# Substitutions in an antibody against acyl carrier protein

Acyl carrier protein is a small, acidic protein that carries growing acyl chains during fatty acid synthesis. The site here is a helical stretch and its neighbouring loops, where hydrophobic side chains lie among aspartates and glutamates.

Target sequence: MTKEEVFNKIADMVADQFSIDRDTIKGDLNFQNDLDADSIDFVEFVLSLESTFGTDISDEDAENIKTIDEAVDYVMSNADNK

Starting antibody Fv: VH: QVQLQQSGAELVKPGASVKLSCKASGYTSSVALIYWVKQRPGQGLEWIGEILTVNDKTNFNEKFKSKATLTVDKSSSTAYMQLSSLTSEDSAVYYCTRYDGVYYWGQGTLVTVSA VL: DIQMTQSPASLSVSVGETVTITCRASENIGKRLAWYQQKQGKSPQLLVYAADKLADGVPSRFSGSGSGTQYSLKINSLQSEDFGSYYCQHFGNNTGTFGGGTKLEIK

This is the structural model for those sequences.
């Protein structure tokens, strides 16, 4: 998958989970600061990433995923064979 | 599946502290929300607080904020709750729970505070 | 802080009857509500999650419903093994508040 395809897929996931307008989602959107995400929201988001892209996300990697761009970068570096 | 094993029963004196453990075994996602529940004999369930395993962020019921301290040892997949300044009001069964897309409950740990 | 008001506190009912237990949240909780059954001396067991989804292995005589601030657990055709305590729980908004519980006694 291209970086743009991964971005679009993650942005669609975020729009669905948080019930926000897909058109407002930018790469710098911060889950904690911009979405009022609680601890359950974050767990569910990480689980959705693992399921969608076929990867297990370590605690260390998950801690570094604070924006959509960071989630995209993780997927581009660590997802299954593309 | 995940299994939660809690530490054994505790008999402690008023004013002491106790540290309870909750070990997760089986295949686990590294991202989970762990929370603790108190149940006094013949009473209902009370939510104490939670800890997010990824960054150790905690949230507490205000009633327990000065009573309980939550930690996680990621290398051993073990969560801990320390209860301080124990009184007879702290005598209860304490449950750990884990949410990682599925809800898991430990078997409970009985704490008895006796002079 | 979200408060969960559960009613009734206790019920004495006969086998075969239909029972409804209710929980009211102090604010809209978006179906982030679970129901538990607890038998004496045992850990709570999940019955319903997401307000209306039955947990695996739970008999179909149990059902959950509700939205917003009002939620219910219904037990159709009560069986003798259904006695015990029942709790609702809201798990979200960085809290995990339980209702006060309902003790169900079979008579």
């Amino acid at each position: 998958m291209t970086k743009e395809e991964v971005f679009n897929k993650i942005a669609d996931m975020v729009a669905d989970q948080f019930s926000i307008d897909r058109d407002t989602i930018k790469g710098d959107l911060n889950f904690q600061n911009d979405l009022d995400a609680d601890s359950i929201d974050f767990v569910e988001f990480v689980l959705s990433l693992e399921s969608t892209f076929g990867t297990d996300i370590s605690d260390e990697d998950a801690e570094n995923i604070k924006t959509i761009d960071e989630a995209v970068d993780y997927v581009m570096s660590n997802a299954d064979n593309k | 599946q995940v299994q939660l094993q809690q530490s054994g029963a505790e008999l402690v004196k008023p004013g002491a502290s106790v540290k309870l453990s909750c070990k997760a075994s089986g295949y686990t996602s590294s991202v989970a929300l762990i929370y603790w529940v108190k149940q006094r004999p013949g009473q209902g369930l009370e939510w104490i607080g939670e800890i997010l395993t990824v960054n150790d962020k905690t949230n507490f019921n205000e009633k327990f904020k000065s009573k309980a301290t939550l930690t996680v040892d990621k290398s051993s997949s073990t969560a801990y709750m320390q209860l301080s300044s124990l009184t007879s009001e702290d005598s209860a069964v304490y449950y750990c729970t884990r949410y990682d897309g599925v809800y898991y409950w430990g078997q409970g740990t009985l704490v008895t505070v006796s002079a | 802080d979200i408060q969960m008001t559960q009613s009734p506190a206790s019920l004495s009912v006969s086998v075969g009857e239909t029972v409804t237990i209710t929980c009211r949240a102090s604010e809209n909780i978006g179906k982030r509500l679970a129901w538990y059954q607890q038998k004496q001396g045992k850990s709570p067991q999940l019955l319903v999650y997401a307000a209306d989804k039955l947990a695996d292995g739970v008999p179909s005589r149990f059902s959950g419903s509700g939205s917003g601030t009002q939620y219910s657990l219904k037990i159709n055709s009560l069986q003798s093994e259904d006695f015990g305590s029942y709790y609702c729980q809201h798990f979200g908004n960085n809290t995990g508040t339980f209702g006060g519980g309902t003790k169900l006694e079979i008579k």

H: marks the antibody's heavy chain and L: its light chain, each numbered sequentially; residues without a prefix belong to the target. Every structure and change in binding below is a prediction, not a measurement. Each trial modifies the running best and is compared with it.

## Trial 1: H:L33K and L:N93D

Q: What happens when charges enter CDR-H1 and CDR-L3?

A: The pair is predicted to impair binding severely. Beforehand, H:L33 rests against S39 and I40, and the L:N93 backbone hydrogen-bonds to D38. Afterwards, the complex cannot be placed reliably. Lysine beside hydrophobic I40 or aspartate near acidic D38 could each be costly. The starting design stays.

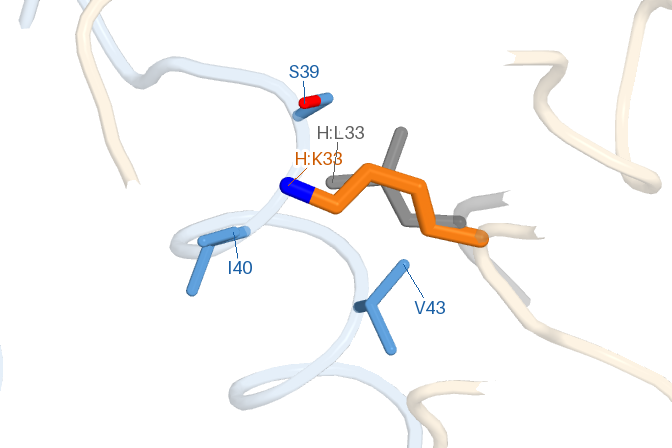
H:L33K near S39, I40 and V43, with the old side chain gray, the new one orange and target residues blue. In every panel, a dashed line is a polar contact in that particular model; the description keeps to bonds found in a majority of the models.

## Trial 2: H:V31I

Q: What does one more carbon do here in CDR-H1?

A: H:V31I leaves predicted binding about the same. Isoleucine keeps valine's hydrophobic contacts with V43 and V46 and also reaches D59, which gains a salt bridge from framework residue H:K74. The extra carbon appears tolerated, but valine stays.

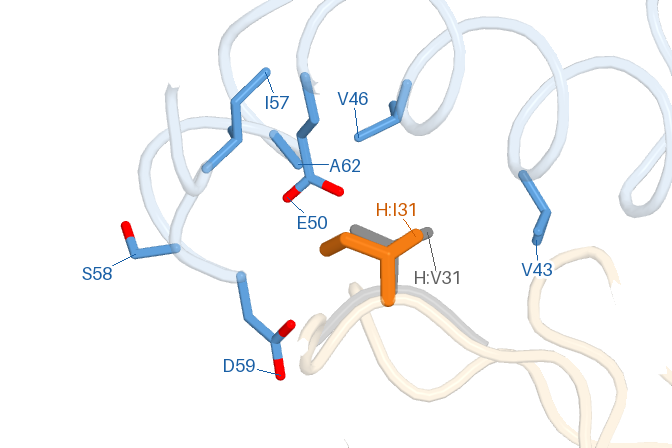
H:V31I with V43, V46, E50 and D59.

## Trial 3: H:V31Y

Q: How does an aromatic ring fare at the same position?

A: H:V31Y is predicted to impair binding. Tyrosine keeps V46, reaches L47 and hydrogen-bonds to E50, while its backbone bonds to D59. It gives up V43, however, suggesting that a close fit there matters more than added hydrogen bonds.

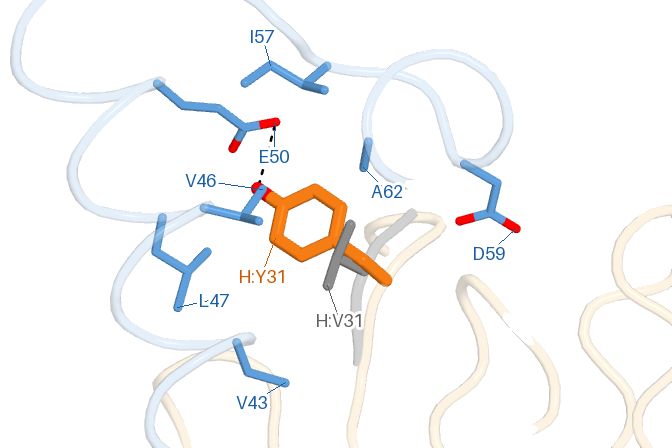
H:V31Y with V43, V46, L47, E50 and D59.

## Trial 4: H:S30A and L:F91K

Q: What follows from removing a CDR-H1 hydroxyl and adding a CDR-L3 lysine?

A: Predicted binding is essentially unchanged. Alanine loses serine's hydrogen bonds to D59 and the I57 backbone, but lies against S58 and D59. Lysine contacts I40 as phenylalanine did, probably through its carbon chain. Neither is kept.

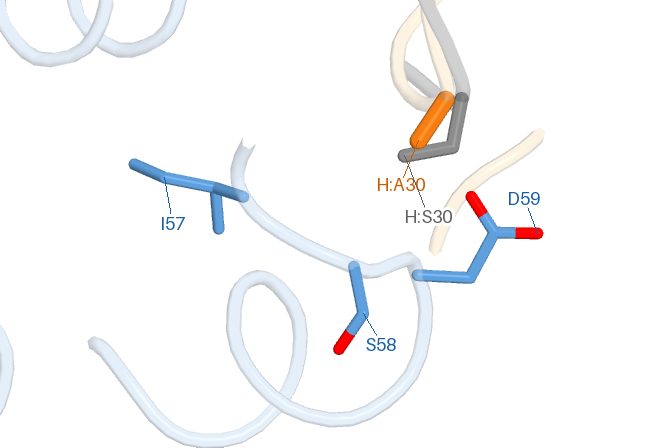
H:S30A beside I57, S58 and D59.

## Trial 5: L:G92S

Q: What does a small side chain do at this CDR-L3 glycine?

A: L:G92S makes little difference to predicted binding. Glycine grazes D38 and I40, and serine only D38. Hydrogen bonds appear elsewhere, from H:S29 to E50 and H:T53 to D59, without evident benefit.

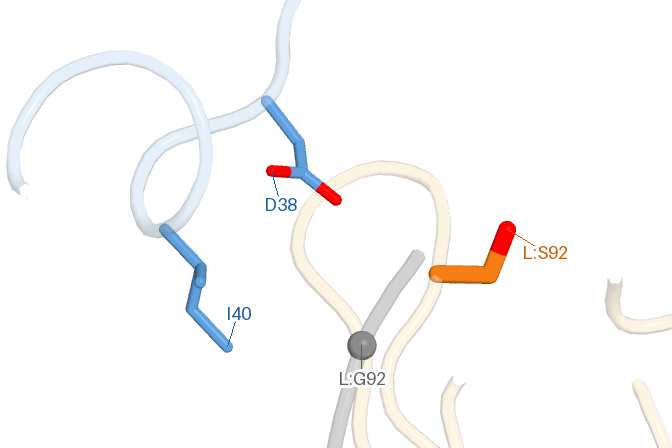
L:G92S near D38 and I40.

## Trial 6: H:L33I

Q: Does the branching of this CDR-H1 side chain matter?

A: With H:L33I, predicted binding holds steady. Isoleucine retains leucine's contacts with S39 and I40 and adds V43. Either aliphatic shape seems to suit this largely nonpolar spot, and leucine stays.

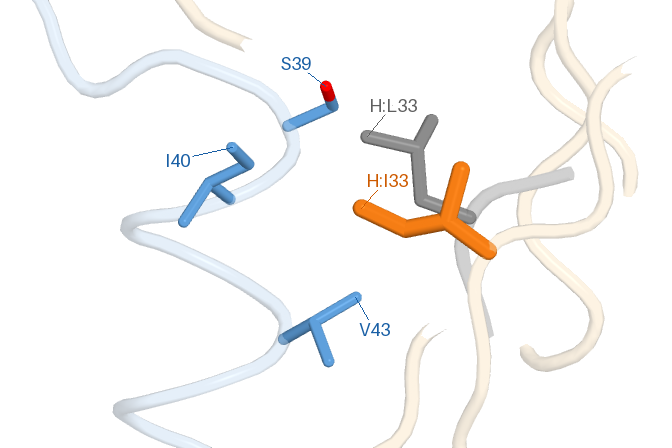
H:L33I with S39, I40 and V43.

## Trial 7: H:Y99R

Q: How does arginine compare with tyrosine in CDR-H3?

A: H:Y99R is predicted to leave binding much as it was. Tyrosine lies against V43 and E44 and hydrogen-bonds to E44. Arginine instead touches I40 and forms a salt bridge with E44. Both pair a nonpolar body with a polar tip, which may explain the even trade.

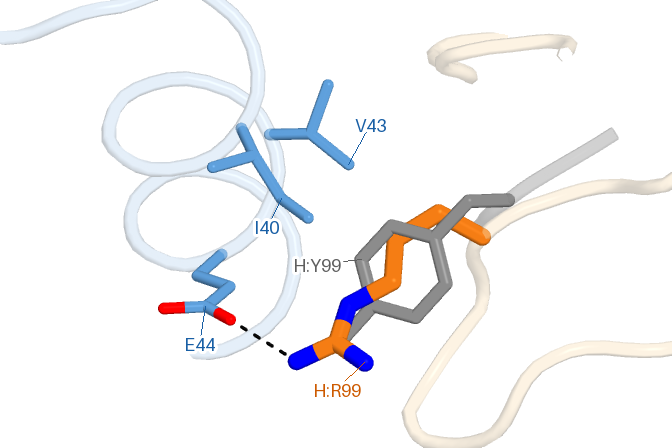
H:Y99R with I40, V43 and E44.

## Trial 8: H:V31M

Q: What about a flexible side chain at H:V31?

A: Methionine is predicted to impair binding. It touches V43 and V46 just as valine does, so the contacts do not explain the loss. Taken with isoleucine and tyrosine, the result suggests a preference for compact, beta-branched residues.

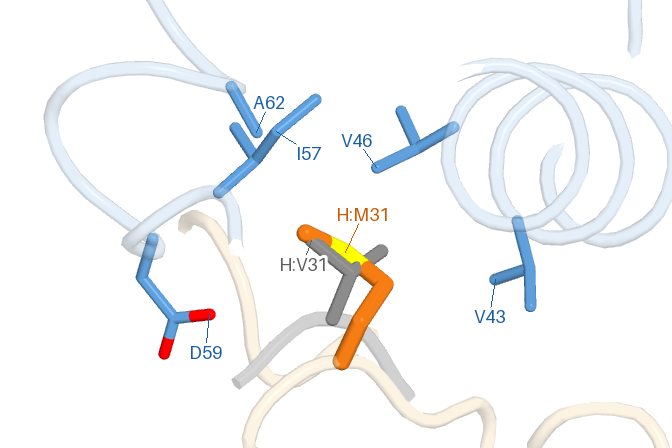
H:V31M with V43, V46 and D59.

## Trial 9: L:N93P

Q: What does proline do in CDR-L3?

A: L:N93P has no clear effect on predicted binding. Proline, which has no amide hydrogen, loses the backbone bond to D38, and neighbouring L:N94 loses its contacts with D38 and S39. These may be dispensable, or offset by new CDR-H1 bonds to E50 and D59.

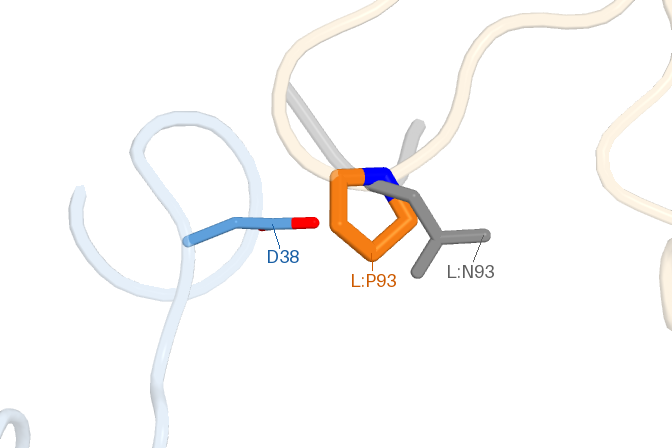
L:N93P beside D38.

## Trial 10: H:Y27G and L:G92Y

Q: What if CDR-H1 loses a tyrosine and CDR-L3 gains one?

A: Predicted binding stays roughly level. H:Y27 only brushes D56, and glycine makes no lasting contact. The new light-chain tyrosine merely skims D38, so both positions look peripheral. The starting design is still the running best.

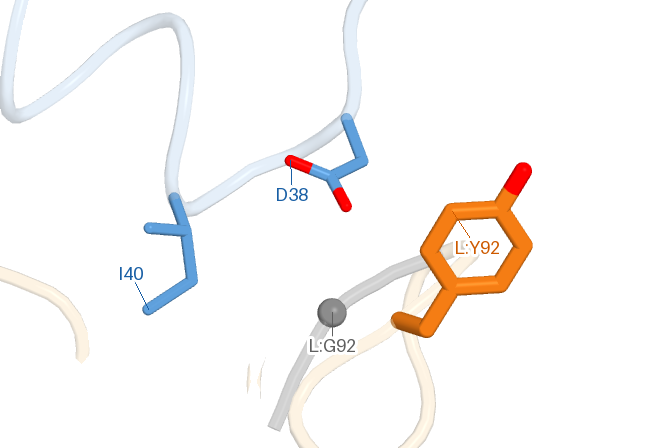
L:G92Y near D38 and I40.

## Trial 11: L:N94D

Q: What happens when this CDR-L3 amide becomes an acid?

A: L:N94D is predicted to improve binding and joins the running best. Asparagine sits against D38 and hydrogen-bonds to the side chain and backbone of S39; aspartate only grazes both residues. H:E50 also loses its bond to S39, while H:S29 bonds to E50 and H:T53 to D59.

The heavy chain may settle more favourably, but those new bonds also appeared in neutral trials. The contacts leave this gain unexplained.

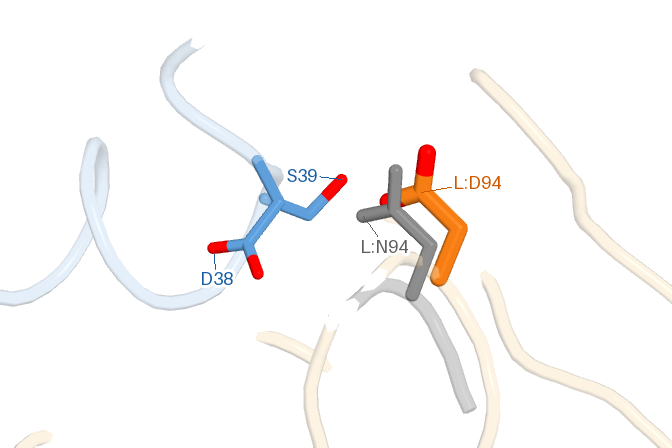
L:N94D beside D38 and S39.

## Trial 12: H:S30H and L:F91H

Q: How do histidines fare in CDR-H1 and CDR-L3?

A: Together they are predicted to improve binding, and both are carried forward. In the running best, H:S30 only skims I57, S58 and D59; histidine adds a light touch on D56. L:H91 keeps phenylalanine's contact with I40, while L:R32 loses its salt bridge to D38.

Polar rings may suit these acidic surroundings, but the contacts show no clear cause, and neither substitution can be credited alone.

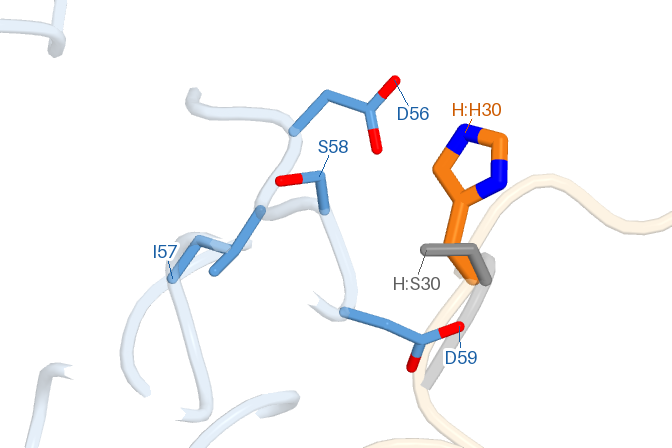
H:S30H beside D56, I57, S58 and D59.

## Trial 13: L:N93G

Q: Does the side chain of L:N93 matter?

A: Predicted binding hardly moves with L:N93G. The hydrogen bond to D38 comes from the backbone, so glycine preserves it. The side chain appears to contribute little, and asparagine stays.

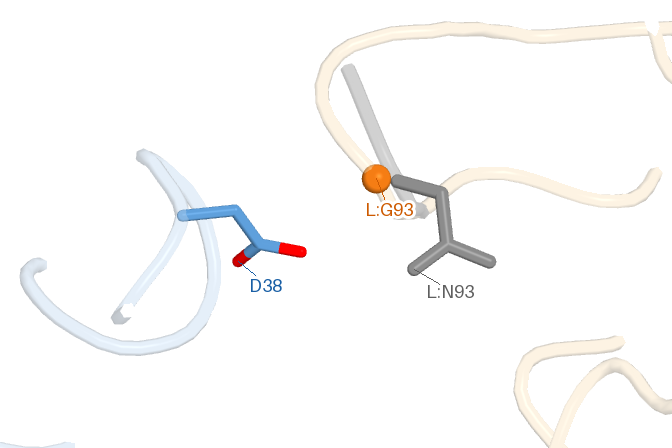
L:N93G beside D38.

## Trial 14: H:Y99I

Q: How does a purely hydrophobic residue fare at H:Y99?

A: H:Y99I is predicted to impair binding sharply. Tyrosine now spans I40, V43 and E44, hydrogen-bonding to the last. Isoleucine retains only I40, and the H:S29 and H:T53 hydrogen bonds also disappear. Since arginine was tolerated earlier, reaching E44 with a polar group is probably what matters.

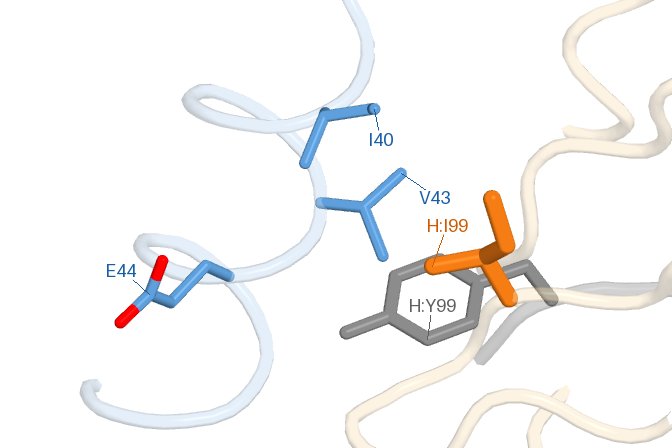
H:Y99I with I40, V43 and E44.

## Trial 15: H:L33F and L:R32T

Q: What comes of a ring in CDR-H1 and a shorter residue in CDR-L1?

A: This pair is predicted to impair binding greatly. Phenylalanine keeps leucine's contacts with S39 and I40. L:R32 lies against I40 and forms salt bridges with D41 and E44, whereas threonine makes no sustained contact. Losing those charge pairs is a plausible cause, though crowding by phenylalanine cannot be excluded.

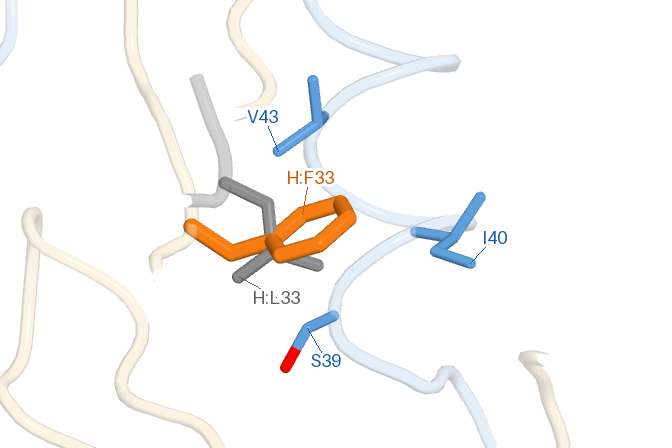
H:L33F with S39, I40 and V43.

## Trial 16: H:D100H

Q: What does replacing an acid in CDR-H3 do?

A: H:D100H leaves predicted binding about where it was. Aspartate only brushes V43 and L47; histidine rests on L47 and hydrogen-bonds to E50. Meanwhile, H:V31 loses V43 and D59, and H:S29 loses E50, so gains and losses may cancel. Aspartate stays.

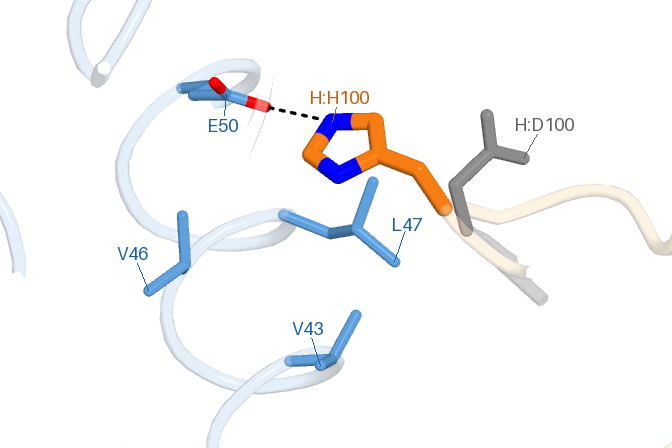
H:D100H with V43, V46, L47 and E50.

## The final design

The overall best carries H:S30H, L:F91H and L:N94D. It is predicted to bind far better than the start, with a confidently modelled interface.

Final sequences: VH: QVQLQQSGAELVKPGASVKLSCKASGYTSHVALIYWVKQRPGQGLEWIGEILTVNDKTNFNEKFKSKATLTVDKSSSTAYMQLSSLTSEDSAVYYCTRYDGVYYWGQGTLVTVSA VL: DIQMTQSPASLSVSVGETVTITCRASENIGKRLAWYQQKQGKSPQLLVYAADKLADGVPSRFSGSGSGTQYSLKINSLQSEDFGSYYCQHHGNDTGTFGGGTKLEIK

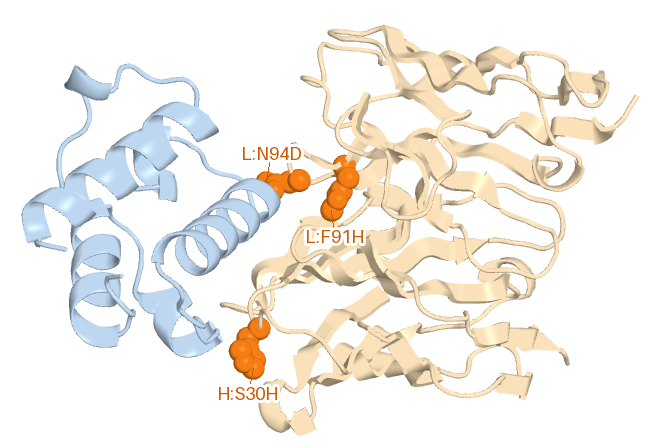
The final complex, with the target pale blue, the binder pale orange and side chains that differ from the start as orange spheres.

## What this target wants

The predictions favor a binder that covers I40, V43 and V46 with hydrophobic groups and meets the nearby acids with polar or positive ones. That means a compact, beta-branched residue at H:V31, leucine or isoleucine at H:L33, and a long side chain at H:Y99 whose polar tip reaches E44. L:R32 appears worth keeping for D41 and E44. H:V54 contacts F42, A62 and E63 but was never varied.

Around this core, the predictions favor aspartate at L:94 and histidines together at H:30 and L:91. L:G92 and L:N93 tolerate the uncharged replacements tried.

They disfavor tyrosine or methionine at H:31, isoleucine at H:99, and the pairs H:L33K with L:N93D and H:L33F with L:R32T. Extra contacts alone are a poor guide to predicted binding at this site.